Student: The target is a bacterial Fic family protein: MSQHVEYLTFSDNALRMAFPAPVMDYSEGTPQVDQLILNLEMELSRDDIQEKLGLSDRKNFRKNYLNPAIESGLIEYTIPDSPNHPNQKYRLTQSGKAYKNKLEK

The starting minibinder is: SKEELERIKERIAEILKSLPPEFAEVNKKVYELLKELDSKNFIRMQLYLSQVRKSTGNKKAKRLLRSLSEAFLEYFILQ

Predicted complex (target, then binder):
């Protein structure tokens, strides 16, 4: 039984809790993040990463590759004080390097 | 090692125990995903925890949720 609606009652006992819908409906993001991690060396701009991955759709790249990689803690901004800085680049975090090593085994 | 993995599981359990009661569903979701932790479920877990962390103004809960994300990464790497 999928959980599409949240309930805050004992009537169905723990059917839903007071937080967002389950993450398991993410059909994208995981293979894409792996691809980004495997191809990120040193420091690259957003456009350079997108080009290296061979992706032409900017919205798809941000939604399914870049943003999930940042949100999962595997890559970081080189200029953290200014996320929208025009010279922003991205690099693997220490966690991202460890994750990449596990993928390459 | 087997011992390191068990220590991380114990740390995850301690973090979950420390979360305020309004985060009880996080407990259930964490244990469900921990049973089958592969690269796909790892990324889903990290995104889920990030969403929960952003949805609350409770600074203690935010810190605990970040610690939880770090523990899951460590567990995933060592298995």
């Amino acid at each position: 039984m999928s959980q599409h609606v949240e309930y805050l009652t004992f009537s169905d006992n723990a059917l839903r809790m007071a937080f967002p819908a389950p993450v398991m409906d993410y059909s994208e993001g995981t293979p894409q993040v792996d691809q980004l991690i495997l191809n990120l060396e040193m420091e690259l701009s957003r456009d350079d990463i997108q080009e290296k991955l061979g992706l032409s759709d900017r919205k798809n790249f941000r939604k399914n590759y870049l943003n999930p990689a940042i949100e999962s803690g595997l890559i970081e901004y080189t200029i953290p004080d200014s996320p929208n800085h025009p010279n922003q680049k991205y690099r693997l975090t220490q966690s991202g390097k460890a994750y990449k090593n596990k993928l390459e085994k | 090692s087997k011992e390191e993995l068990e220590r991380i599981k114990e740390r995850i359990a301690e973090i979950l125990k420390s979360l305020p009661p309004e985060f009880a569903e996080v407990n259930k979701k964490v244990y469900e995903l921990l049973k089958e932790l592969d690269s796909k479920n790892f990324i889903r877990m990290q995104l889920y925890l990030s969403q929960v962390r952003k949805s609350t103004g409770n600074k203690k809960a935010k810190r605990l949720l970040r610690s939880l994300s770090e523990a899951f990464l460590e567990y995933f790497i060592l298995q």

Tutor: Every structure here is predicted, and each verdict on binding comes from scoring those models, not from measurement.

Student: What does Q51E do in the first trial?

Tutor: The score is about level, so the starting design remains the parent. Q51, in binder helix 3, hydrogen-bonds to target Y26. The glutamate version yields no reliable pose, so its contacts are unknown.

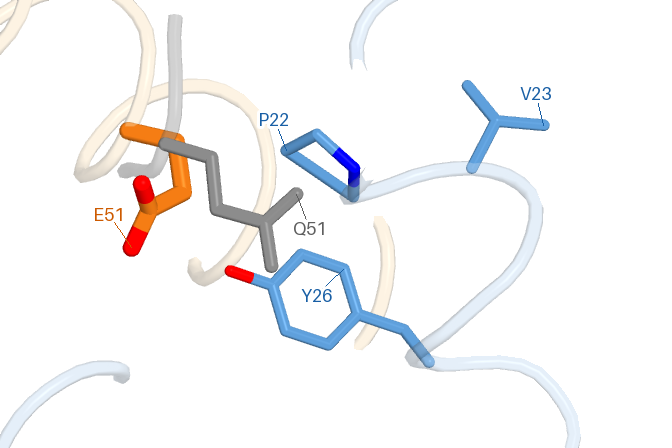
Q51E beside target P22, V23 and Y26, with the old side chain gray, the new one orange and target residues blue. Throughout, dashed lines are the polar contacts of just the one model drawn; some don't hold up in repeat predictions, and the text doesn't count them.

Student: And I43V, in the same helix?

Tutor: A large predicted gain, making this the parent. Isoleucine rests against target T30 and Y99; valine keeps both and adds V33. The binder repositions: its L33 and N41 replace L47 against target Y26, and its R44 hydrogen-bonds to the backbone of target D25. Having one carbon fewer may let the helix seat better.

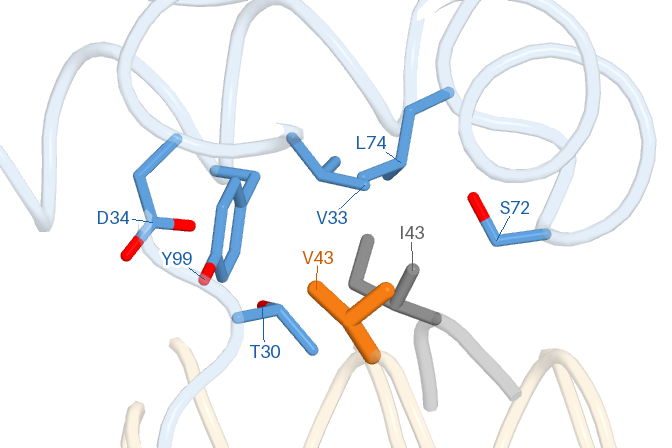
I43V with target T30, V33 and Y99.

Student: What about V26I in binder helix 2?

Tutor: Computed binding hardly moves, and the parent stays. Neither side chain holds a target contact. Binder S39 gains contacts with target Y99, without evident benefit.

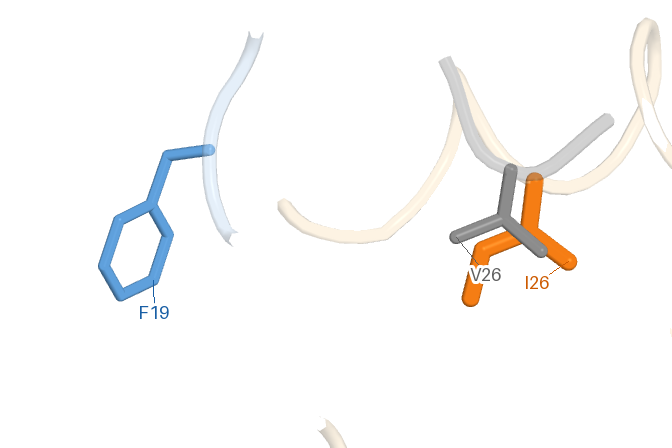
V26I with target F19.

Student: How does L33A fare?

Tutor: It is inferior by the score and is dropped. This helix 2 leucine lies against target Y26, which alanine fails to reach. The pose moves, and binder R44 loses its bond to target D25. Leucine's bulk probably supports this arrangement.

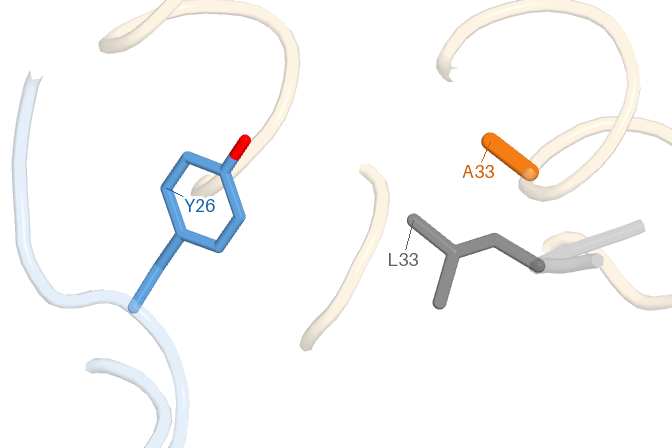
L33A with target Y26.

Student: And V52L in helix 3?

Tutor: No real predicted change, so valine stays. Its contact with target F19 disappears as the binder shifts, while binder S39 bonds to target Y99. The F19 contact seems dispensable.

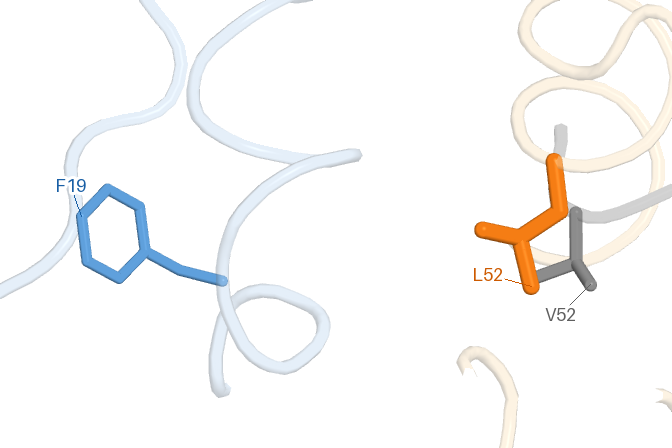
V52L with target F19.

Student: What comes of F23M+R44L+N58D?

Tutor: Computed binding goes up, and all three enter the parent. Binder loop residue 23 leaves target F19, and loop residue 58 makes no lasting contact either way. R44 bonds to the backbone of target D25 and G29 and lies against D25, Y26 and T30; leucine keeps only T30. In the new pose, binder L47 takes target Y26 back from L33 and N41, and L73 reaches target Y99. That nonpolar packing may outweigh the lost bonds, but no single mutation can be credited.

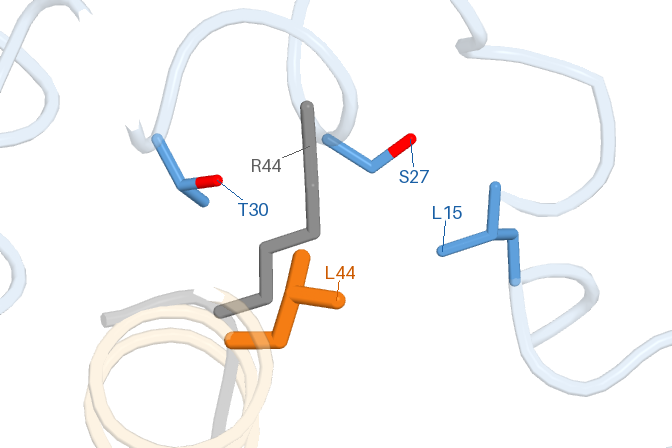
R44L, with the old binder overlaid on the new pose, near target L15, S27 and T30.

Student: What about S18G in helix 1?

Tutor: It is superior by the score and joins the parent. The pose changes, but neither residue has a stable target contact, so contacts don't explain it. Glycine might ease the turn out of the helix.

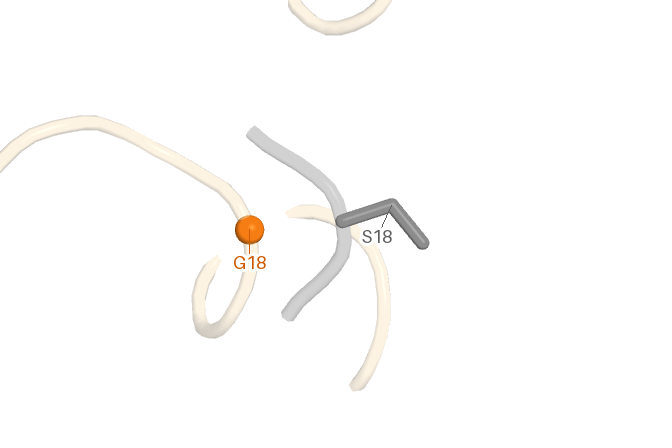
S18G, with no target residue close enough to draw.

Student: How about E22D+Q51R+Q79F?

Tutor: A large predicted loss, so none is kept. Binder loop residue 22 stops grazing target F19. Residue 51 trades contact with target P22 for a salt bridge to E71. At the binder's tip, residue 79 loses a backbone hydrogen bond with target K102, and binder L44 replaces K40 against target T30. A new salt bridge evidently doesn't guarantee improvement.

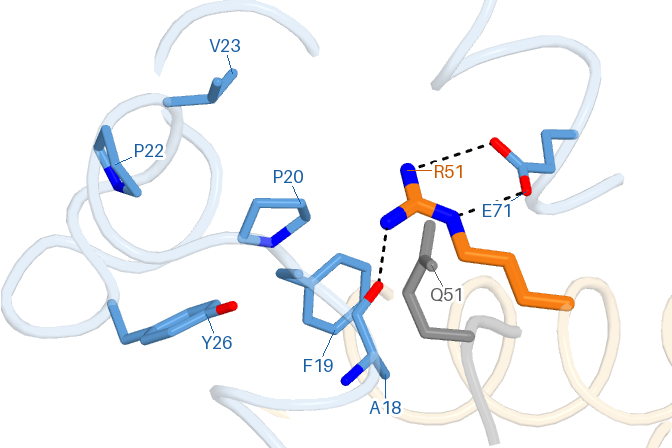
Q51R with target P22, Y26 and E71.

Student: And K40S+L44E+V52I, all in helix 3?

Tutor: Computed binding falls sharply, leaving the parent in place. Lysine's long chain lies on target T30, which serine only brushes. Residue 44 goes from skimming T30 to pressing a glutamate against target Y26, while 52 stays clear. Lost packing or a partly buried charge could be responsible.

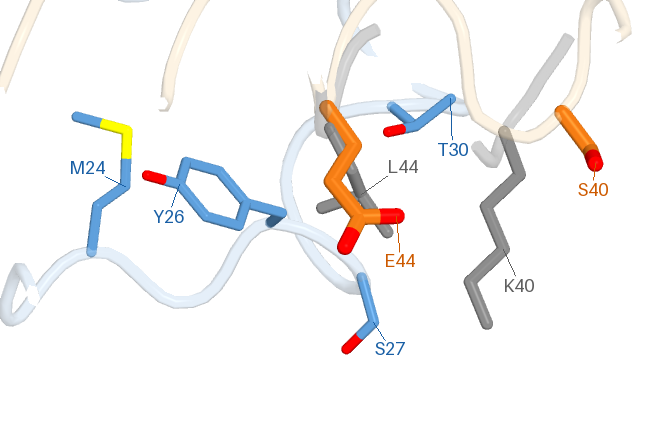
L44E and K40S with target M24, Y26 and T30.

Student: What happens with E25Y+K40F+Y48F?

Tutor: The score is essentially unchanged, and so is the parent. Binder positions 25 and 48 have no persistent target contact before or after. Phenylalanine at 40 keeps target T30 and adds P31, suggesting that reach matters more there than charge.

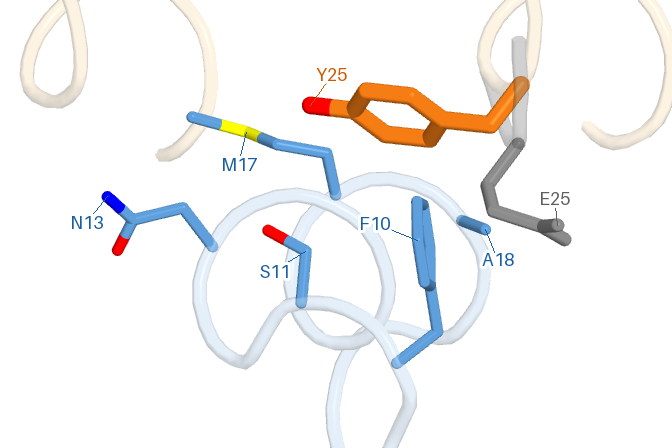
E25Y with target F10, N13 and M17.

Student: What does F76S do in helix 4?

Tutor: It is far inferior by the score and is discarded. Phenylalanine sits against target Y99 and K102; with serine, no dependable pose emerges. A small polar group presumably cannot replace a ring covering tyrosine and lysine's hydrocarbon stem.

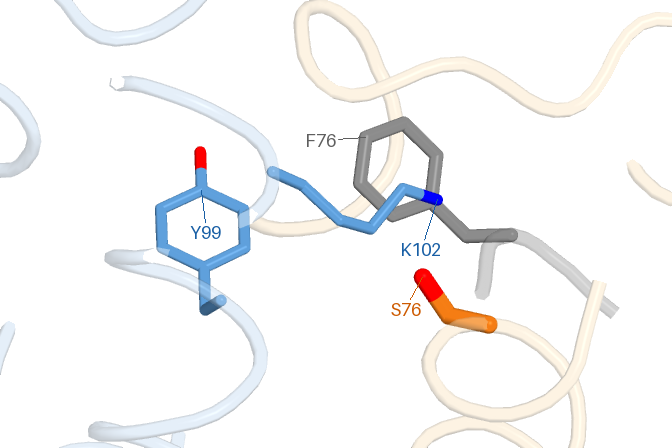
F76S with target Y99 and K102.

Student: And L16M+S50A+V52L?

Tutor: A predicted loss, so the parent stands. Binder S50, in helix 3, hydrogen-bonds to both the side chain and backbone of target E71; alanine has no hydroxyl and scarcely meets it. Positions 16 and 52 stay off the target, and V52L was neutral earlier, so S50A is the likeliest cause, though it isn't isolated.

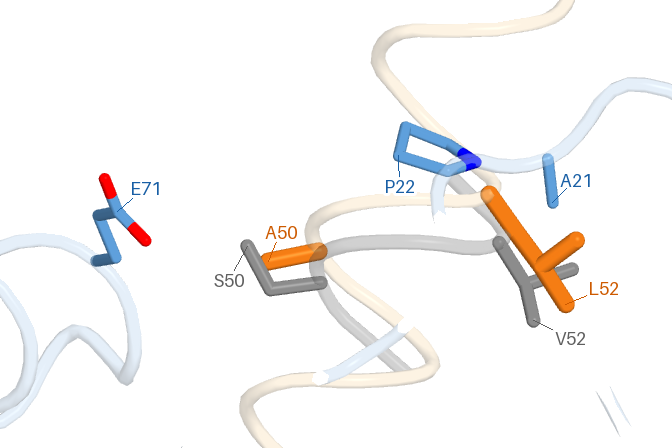
S50A and V52L with target A21, P22 and E71.

Student: How does P21E fare, in the loop after helix 1?

Tutor: Computed binding drops steeply, and proline stays. Neither residue maintains a target contact, yet the binder moves, with its L44 replacing K40 on target T30. Proline's rigidity may hold the loop in shape, but contacts don't establish that.

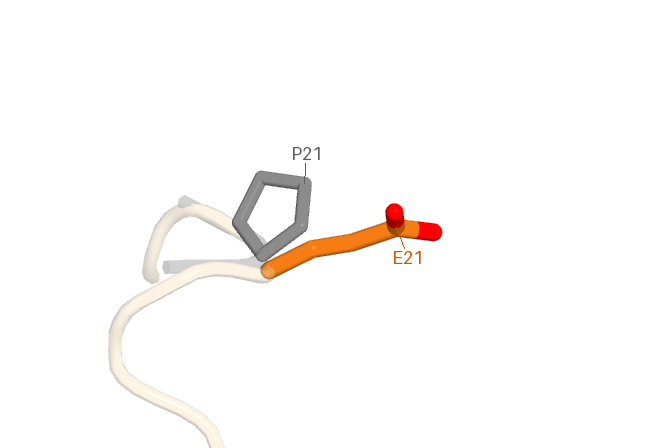
P21E, with the old binder overlaid on the new pose and no target residue close enough to draw.

Student: What about S50R+F76L+I77V?

Tutor: The predicted loss is large, so the set is dropped. Arginine keeps the bond to target E71's backbone and reaches S72, but loses the side-chain bond. Leucine still contacts target Y99 and K102, adding a backbone bond to the latter. Valine only grazes target A98 and K102, giving up isoleucine's packing and backbone bond. Binder L33 and N41 return to target Y26, and K40 leaves T30. Any of the three mutations could contribute.

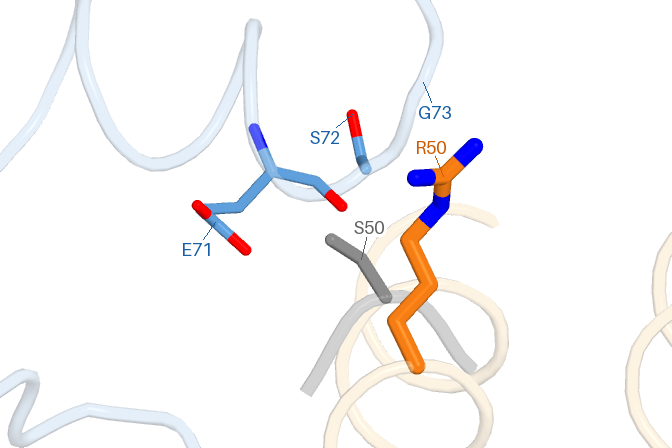
S50R with target E71, S72 and G73.

Student: And L19Y+V30I+V52L?

Tutor: This is far inferior by the score, and the parent holds. Binder positions 19 and 52, previously free, now meet target L8 and F10 respectively, and binder M23 meets L15; position 30 stays clear. Meanwhile binder K40 leaves target T30, and I77 loses its bond with target K102. The new contacts seem to come at the expense of established ones.

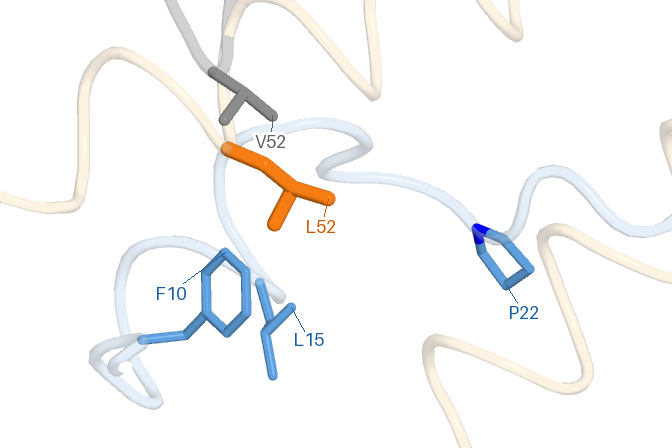
V52L with target F10, L15 and P22.

Student: What comes of K28S+L49A+S50A?

Tutor: Computed binding goes down substantially, so none is retained. Alanine at 50 again forfeits the bonds to target E71, and binder K40 slides from target T30 to G29. Binder positions 28 and 49 make no regular target contact in either form, though trimming L49 might loosen the fold.

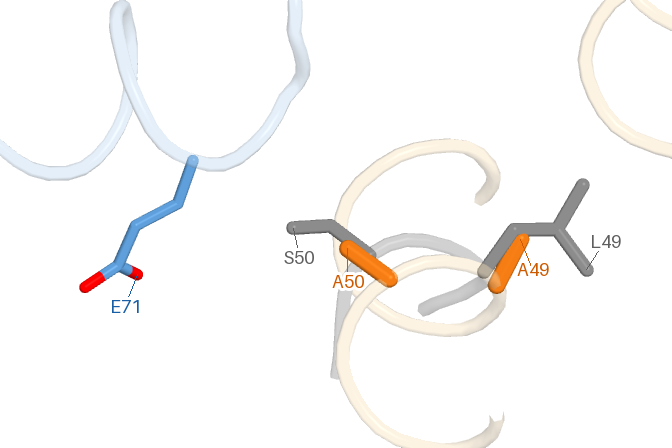
S50A and L49A with target E71.

Student: Which design is best overall?

Tutor: The one carrying S18G+F23M+I43V+R44L+N58D, far superior to the start by the score and with a confidently predicted interface: SKEELERIKERIAEILKGLPPEMAEVNKKVYELLKELDSKNFVLMQLYLSQVRKSTGDKKAKRLLRSLSEAFLEYFILQ

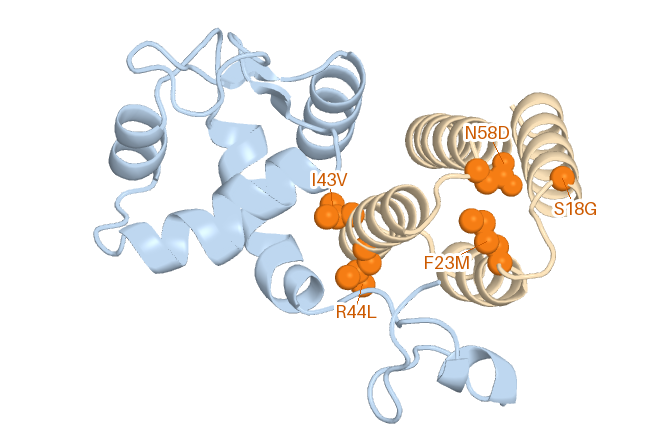
The whole final complex, with the target pale blue, the binder pale orange and side chains that differ from the start as orange spheres.

Student: So what does this target want from a binder?

Tutor: The predictions favor nonpolar packing from helices 3 and 4, edged with polar bonds. Binder position 43 suits valine over isoleucine against target T30, V33 and Y99, and position 40 seems to need a long or bulky side chain on T30. Binder L47 covers target Y26 and P68, while F42, L73 and F76 gather around target Y99, and I77 meets A98.

On the polar side, target E71 takes hydrogen bonds from binder S50 and a salt bridge from K54. Binder S39 bonds to target D34 and Y99, and target K102 makes backbone bonds with binder I77 and Q79.

Away from the interface, the models favor glycine at binder position 18 and proline at 21. They argue against a small polar residue at 76 and, less certainly because those mutations came in groups, against replacing S50, shortening K40 or I77, or putting an acid at 44.